User: The target is bacterial ribosome-binding factor A.

Target sequence: METRRTRRVADLLHHEIAWVLERELKDPRVGFVTVTGVKVSADLRHARVYYTVLGDEAQRAETQRGLDSARAFVRRAVGMRMRIKVVPDLKFVYDEAFERGLRTQAAIEDIADDAENPDR

Starting minibinder: QIEEAEKEFLAVKKELRKLEKKNKNAKEVRQMLAKLKVAYKRFQKSGNSSSYYALTSIARQYKKFERKAKRRRQRRRRRRRRRREERE

A model of the two together, with the target as the first chain:
Amino acid sequence: METRRTRRVADLLHHEIAWVLERELKDPRVGFVTVTGVKVSADLRHARVYYTVLGDEAQRAETQRGLDSARAFVRRAVGMRMRIKVVPDLKFVYDEAFERGLRTQAAIEDIADDAENPDR
Amino acid sequence: QIEEAEKEFLAVKKELRKLEKKNKNAKEVRQMLAKLKVAYKRFQKSGNSSSYYALTSIARQYKKFERKAKRRRQRRRRRRRRRREERE
Repeated sequence: METRRTRRVADLLHHEIAWVLERELKDPRVGFVTVTGVKVSADLRHARVYYTVLGDEAQRAETQRGLDSARAFVRRAVGMRMRIKVVPDLKFVYDEAFERGLRTQAAIEDIADDAENPDR
Repeated sequence: QIEEAEKEFLAVKKELRKLEKKNKNAKEVRQMLAKLKVAYKRFQKSGNSSSYYALTSIARQYKKFERKAKRRRQRRRRRRRRRREERE
């Protein structure tokens, strides 16, 4: 399913979506969002935008609602920046795998050692 | 790109540790540190554009984090001042 073309489009979308979220979106419901990945369908019509956000479950829910409300704005802004006629429909999905990575890493690694060992 | 990513990771980690020592928003600062470490490890492992973008996005977000924290303090101060004025 992942081709060179869909990978290139996904990387471009990642960069441009992150820009729009950081610089142009003004919805107060949207917290500190980091786009962790983008996956594009084979026909280039749909994109899943994976993200993480600071805060608890209430902040996550409010952020999800704000991102859902902003889908059309973000899609349009990205289209104008990329100068392409067909921009994939965007769906914002919380990155559960990233969160599991945080919990697994914390369980394995001793946080007390991270000041002297930046890779841990 | 590798040297750039490491430099940025270390710089942001240092700034976040300064904020943590001041005990300012410590829970959120610790969460940002954890996310920074995971993003950096993903970049070290893959080296792809997507992992680099995630890492640099976190590096840029600490300024936005501070700006929002400042707005929350200003709104709380205004609400506290209004409540005091209403009692007086």

Every structure and every effect on binding here is a computed prediction, not a measurement.

In the first round, does the binder edit K37L leave binding unchanged?

Expert: Yes, predicted binding is about the same. On helix 2, K37 only grazes the target's Q105, while leucine rests against both Q105 and E109. The binder's R17 also gains a salt bridge to target E109. The added contacts bring no clear benefit, so the starting design remains the current lead.

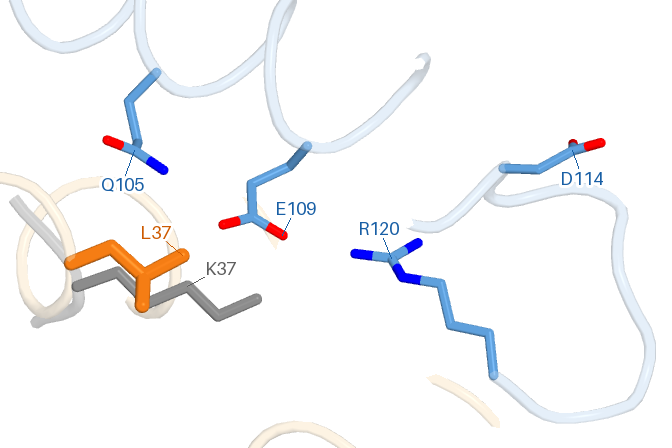
K37L beside target Q105 and E109, with the old side chain gray, the new one orange and target residues blue. Dashes in these pictures mark polar contacts in a single prediction; some don't hold up in repeat predictions, and the text doesn't count them.

User: Do E28R and V38I compromise recognition of the target?

Expert: No, modelled recognition is essentially unaffected. On helix 2, position 28 trades a faint contact with target L54 for one with F32. Isoleucine at 38 keeps valine's contacts with target F98 and L102 and meets G101 instead of Q105, so either branched side chain seems to fit. Neither edit is kept.

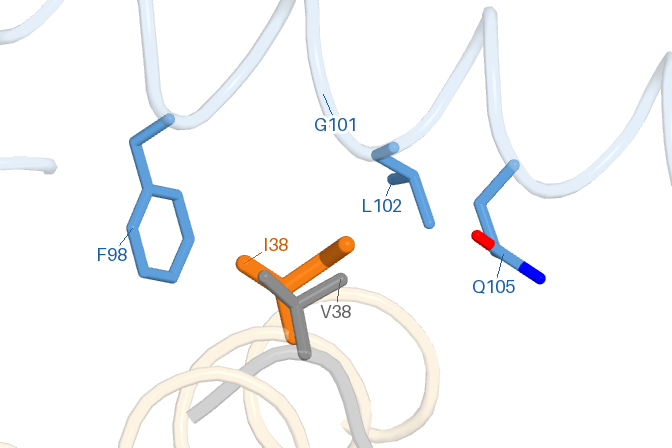
V38I with target F98, G101, L102 and Q105.

User: A39V, R42W and K64P: good idea or bad idea for binding?

Expert: Bad idea; predicted binding drops sharply. V39 sits closer to target F98 than alanine does, and W42 still meets that ring but loses arginine's salt bridge to target D95. Position 64, hardly in contact before or after, now puts a helix-breaking proline inside helix 3. Either the lost charge or the proline could be responsible, and the set is discarded.

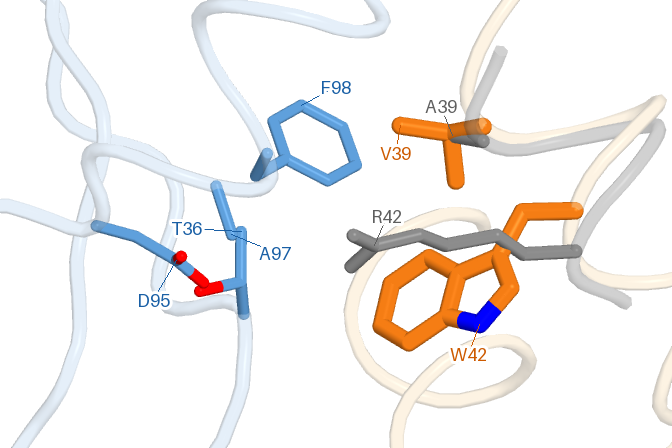
R42W and A39V near target D95 and F98.

User: Does R60M leave binding unchanged?

Expert: No, computed binding goes down. R60, on helix 3, forms a salt bridge with target E22, whereas methionine can only lie against it. The binder's S57 also loses its hydrogen bond to E22. This acidic spot appears to prefer a positive partner, and R60 stays.

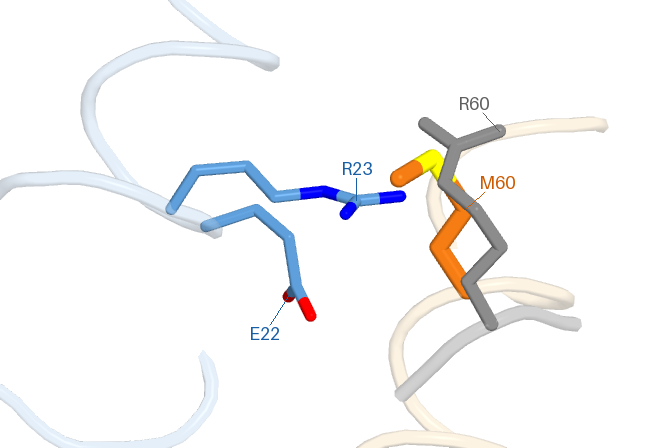
R60M beside target E22 and R23.

User: Does Q61N compromise recognition?

Expert: No, recognition is predicted to improve. Q61, on helix 3, only skims the target. The shorter asparagine lies against target F32 and hydrogen-bonds to T34 and the V33 backbone, probably because its amide sits at a better distance. The binder's S57 also engages target T34, and its E28 meets target L54. This becomes the current lead.

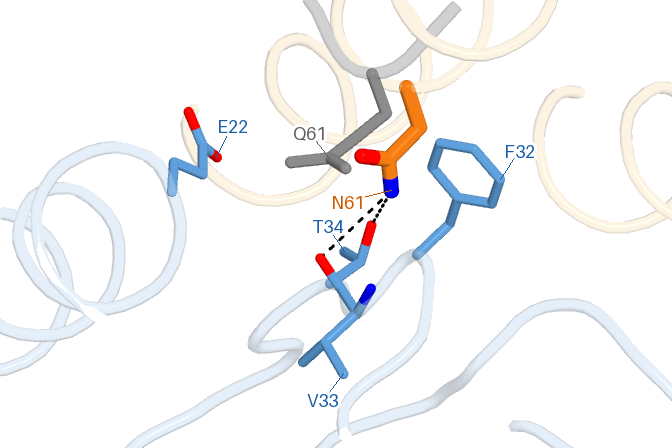
Q61N with target F32, V33 and T34.

User: K35M with K68Q: good idea or bad idea?

Expert: Good idea, expected affinity rises. On helix 2, K35 hydrogen-bonds to target T52 and the V53 backbone while touching F98 and L102. Methionine gives up those bonds and nestles among target V53, L54, F98 and L102, a greasy patch that plausibly prefers an uncharged chain. Position 68 touches target F32 either way, and the binder's A34 gains contact with target Q105. Both edits join the current lead, though their contributions can't be separated.

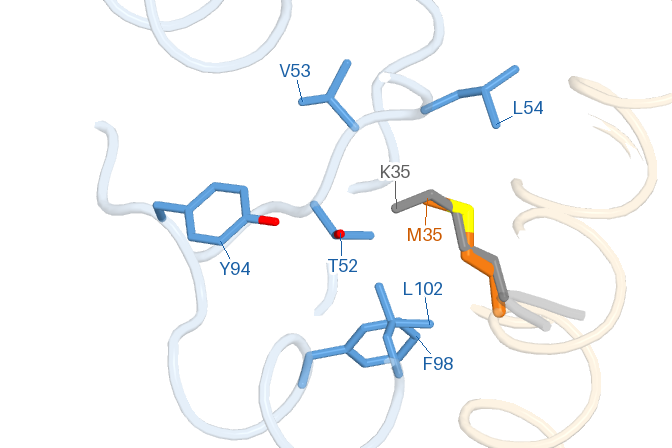
K35M among target T52, V53, L54, F98 and L102.

User: Does K64R leave binding unchanged?

Expert: Yes, it is effectively unchanged in the prediction. Arginine keeps lysine's contact with target F32 but loses its hydrogen bond to the E22 backbone, and the binder's S57 lets go of E22 too. Those bonds seem dispensable. The current lead stands.

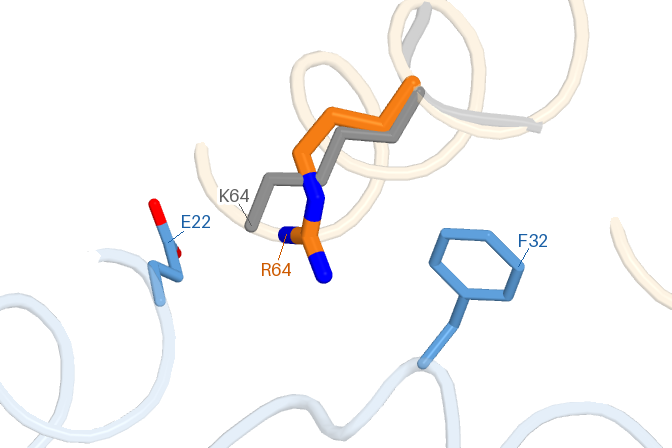
K64R beside target E22 and F32.

User: Do A34I and S50F compromise recognition?

Expert: Yes, modelled recognition suffers. I34 extends alanine's contact with target Q105 to L102 and A106. On helix 3, F50 exchanges a hydrogen bond to target H14 for packing against A10, D11, H14 and G37. Despite further gains elsewhere, the binder's M35 loses target V53 and F98, suggesting that the added bulk shifts the fit. Both edits are dropped.

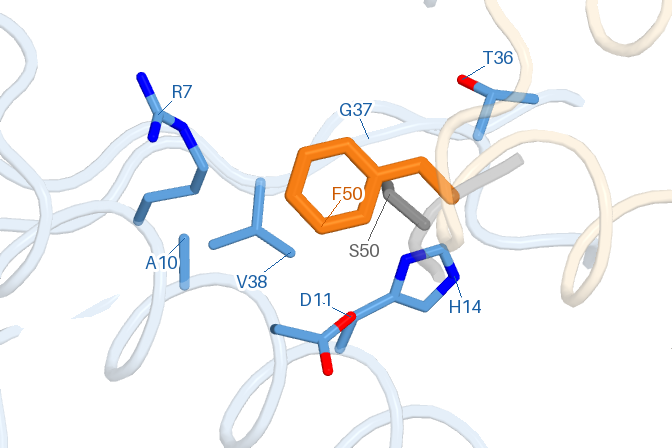
S50F with target A10, D11, H14 and G37.

User: S57G, I58V and R79D: good or bad for binding?

Expert: Neither, really. Predicted binding holds steady. All lie on helix 3, where glycine loses serine's hydrogen bonds to target E22 and T34, valine keeps isoleucine's contact with T34, and position 79 stays off the interface. New packing of binder S49 and A54 against target D11 and T36, respectively, may compensate. Nothing is carried forward.

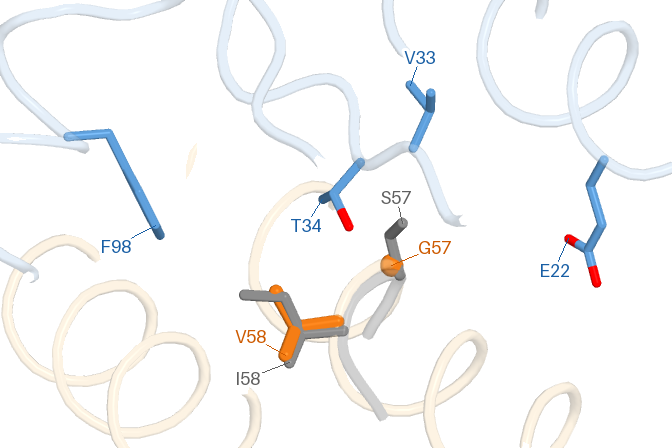
S57G and I58V near target E22 and T34.

User: Do E28L, V38I and F65D leave binding unchanged?

Expert: No, binding is expected to fall. Position 28 still touches target L54, while I38 loses target L102. On helix 3, D65 remains against target F32 and L54, but puts a charge where an aromatic ring meets nonpolar neighbours. That is a plausible cost, though not isolated here, and the binder's M35, A39 and S57 also lose contacts. The edits are set aside.

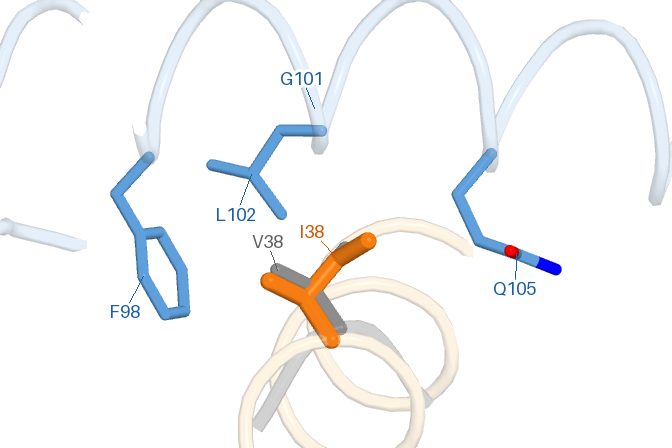
V38I among target F98, G101, L102 and Q105.

User: Do I58V, A59L and K64R compromise recognition?

Expert: No, computed recognition is much the same. V58 still meets target T34, and position 59 has no lasting contact with either side chain. R64 again keeps target F32 while losing the bond to the E22 backbone. The current lead stays as it is.

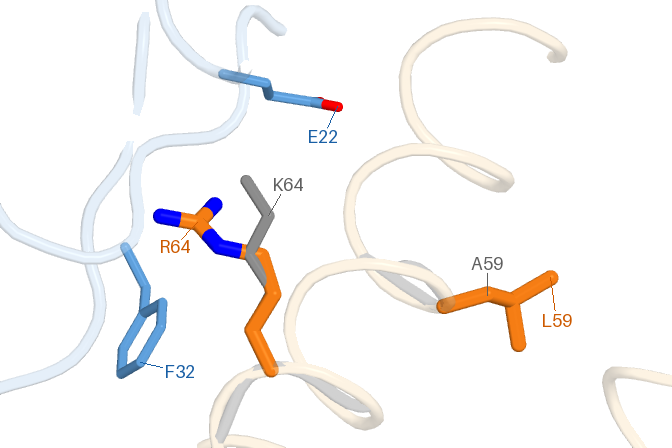
K64R and A59L, with target E22 and F32.

User: What about Y62F, K64R and R87P, good idea or bad?

Expert: Good idea, predicted affinity rises. Neither position 62 on helix 3 nor 87 in the terminal loop holds a target contact before or after. R64 behaves as it does alone, where it brings no gain. The binder's R60 adds packing against target E22 as its S57 loses a hydrogen bond there, but the contacts don't really explain the improvement. All three edits enter the current lead.

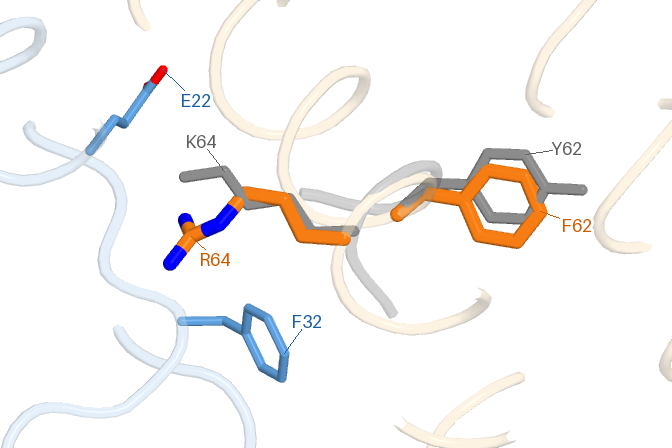
K64R and Y62F, with target E22 and F32.

User: Does K45A leave binding unchanged?

Expert: Yes, modelled binding hardly moves. Neither lysine nor alanine at this helix 2 position consistently reaches the target, which probably explains the tolerance. K45 stays.

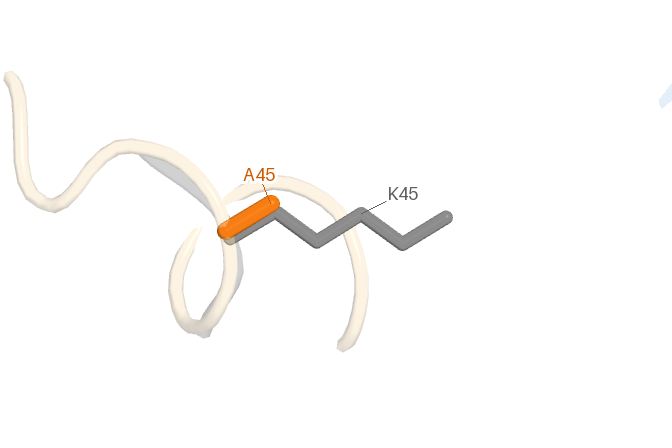
K45A, with no target residue near enough to draw.

User: Do E20L, K37P and A54M compromise recognition?

Expert: Yes, predicted recognition is severely compromised. L20, on helix 1, merely brushes target D113. P37 loses lysine's salt bridge to target E109 and may distort helix 2, where V38 loses target L102 and K41 its hydrogen bond to target Q105. On helix 3, M54 presses against target T36 and F98, where alanine makes little contact. Proline is a likely culprit, but crowding at 54 could contribute. None is kept.

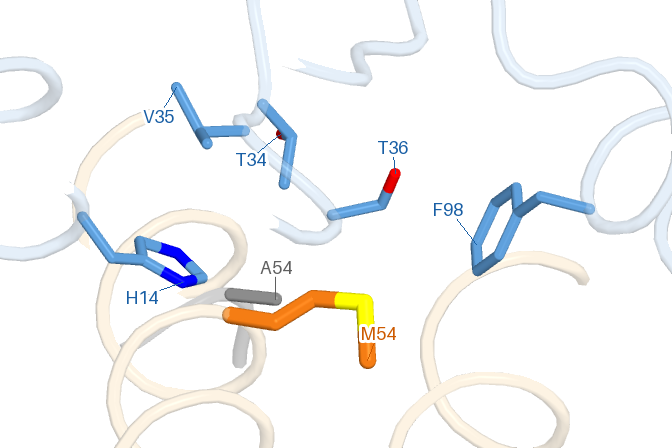
A54M near target T34, T36 and F98.

User: R76K: good idea or bad idea?

Expert: Neither, really. Expected binding holds steady. The edit preserves a positive charge on a part of helix 3 where neither residue engages the target. The current lead keeps R76.

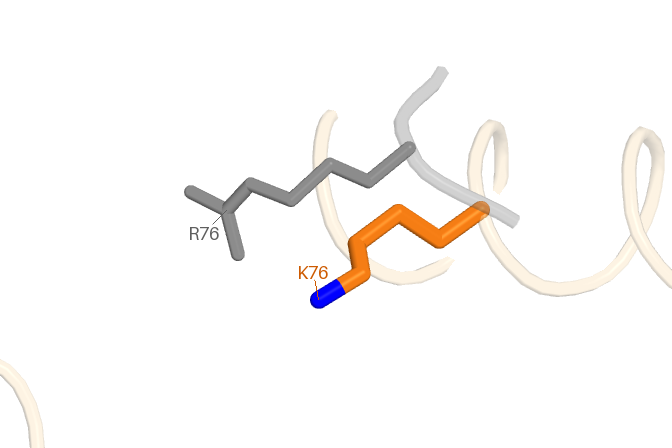
R76K, with no target residue close enough to show.

User: Do E28L, S57G and R73H leave binding unchanged?

Expert: No, computed binding weakens. L28 keeps contact with target L54, position 73 stays clear of the target, and G57 loses serine's hydrogen bond and packing with target T34. That loss may matter, but S57G is tolerated in an earlier combination, and E28L also appears in another losing set. The cause remains uncertain, and the edits are dropped.

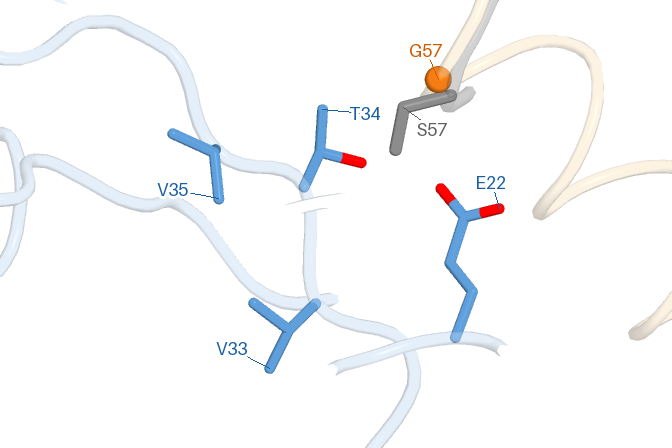
S57G near target E22 and T34.

User: Does A34L compromise recognition?

Expert: No, recognition is predicted to be about the same. Alanine only grazes target L102 and Q105, while leucine settles against Q105 and A106. The binder's R30 gains a salt bridge to target D110, and its R60 loses packing against target E22. There seems to be room for leucine but no reward, so A34 stays.

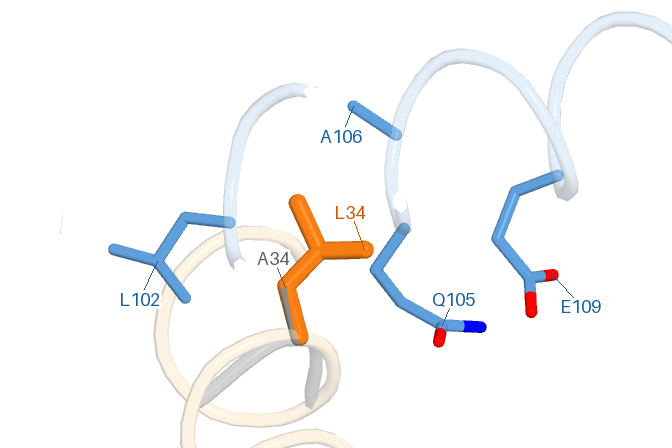
A34L beside target L102, Q105 and A106.

User: M32I, Y53H and I58Q: good or bad for binding?

Expert: Bad; modelled binding drops. I32 still meets target L54, and H53 still meets target H14 and H15, though with a smaller ring. Q58 replaces nonpolar contact with a hydrogen bond to target T34, while the binder's S57 leaves T34 for target E22. Poorer packing around T34 is one possible reason, but no single edit can be blamed. The current lead stands.

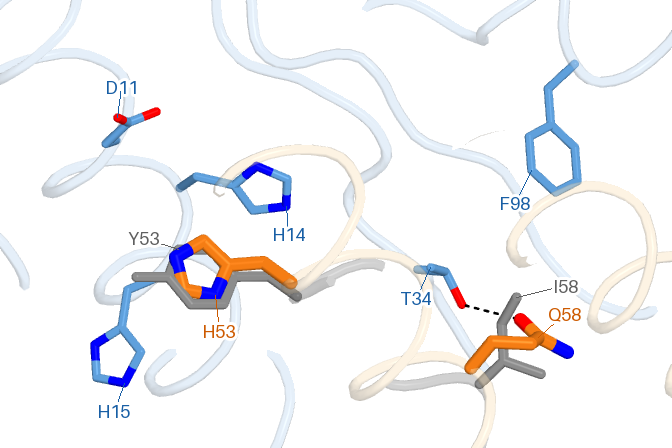
Y53H and I58Q with target H14, H15 and T34.

User: Do E4R and I58V leave binding unchanged?

Expert: Yes, predicted binding is about level. Position 4, on helix 1, stays out of the interface, and valine again preserves isoleucine's contact with target T34. Neither edit is adopted.

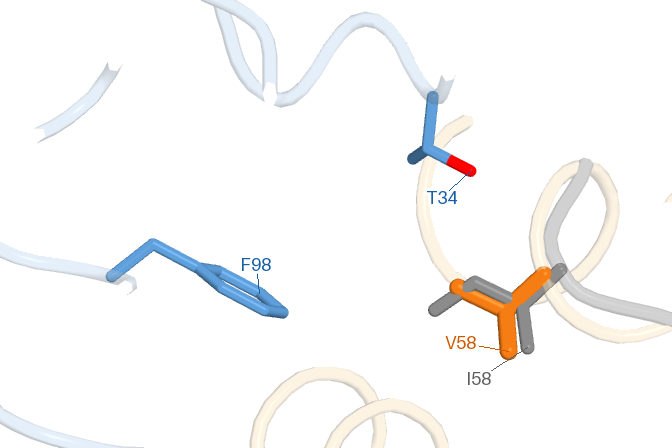
I58V near target T34 and F98.

User: Which design comes out best overall?

Expert: The current lead, carrying K35M, Q61N, Y62F, K64R, K68Q and R87P. It is predicted to bind far better than the start, and its interface is modelled with confidence.

Final sequence: QIEEAEKEFLAVKKELRKLEKKNKNAKEVRQMLAMLKVAYKRFQKSGNSSSYYALTSIARNFKRFERQAKRRRQRRRRRRRRRREEPE

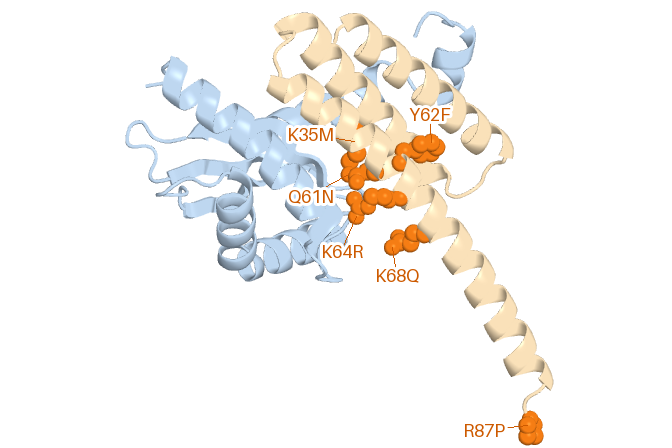
The final complex, with the target pale blue, the binder pale orange and side chains that differ from the start as orange spheres.

User: What does this target want from a binder?

Expert: The predictions favor nonpolar packing from helices 2 and 3, bordered by well-placed polar groups. On helix 2, M32, M35, V38 and A39 cover the target's patch of V53, L54, F98 and L102. Around them, binder Q31 and K41 hydrogen-bond to the target's G55 backbone and Q105, and binder K37 and R42 pair with target E109 and D95.

Helix 3 has the clearest evidence, from single edits: asparagine at 61 to bond with target T34 and the V33 backbone, and positively charged arginine at 60 facing target E22. The favored design also keeps aromatic F65 against target F32 and L54, aromatic Y53 against target H14 and H15, and a branched nonpolar residue at 58 against target T34, where valine serves about as well as isoleucine.

The predictions disfavor replacing the charge at 60 with methionine. Less certainly, since these edits come in groups, they argue against prolines within the contacting helices, bulky residues at 50 or 54, a negative charge at 65, leucine at 28, glutamine at 58 and losing the salt bridge at 42. Extra contacts alone do not reliably raise predicted affinity.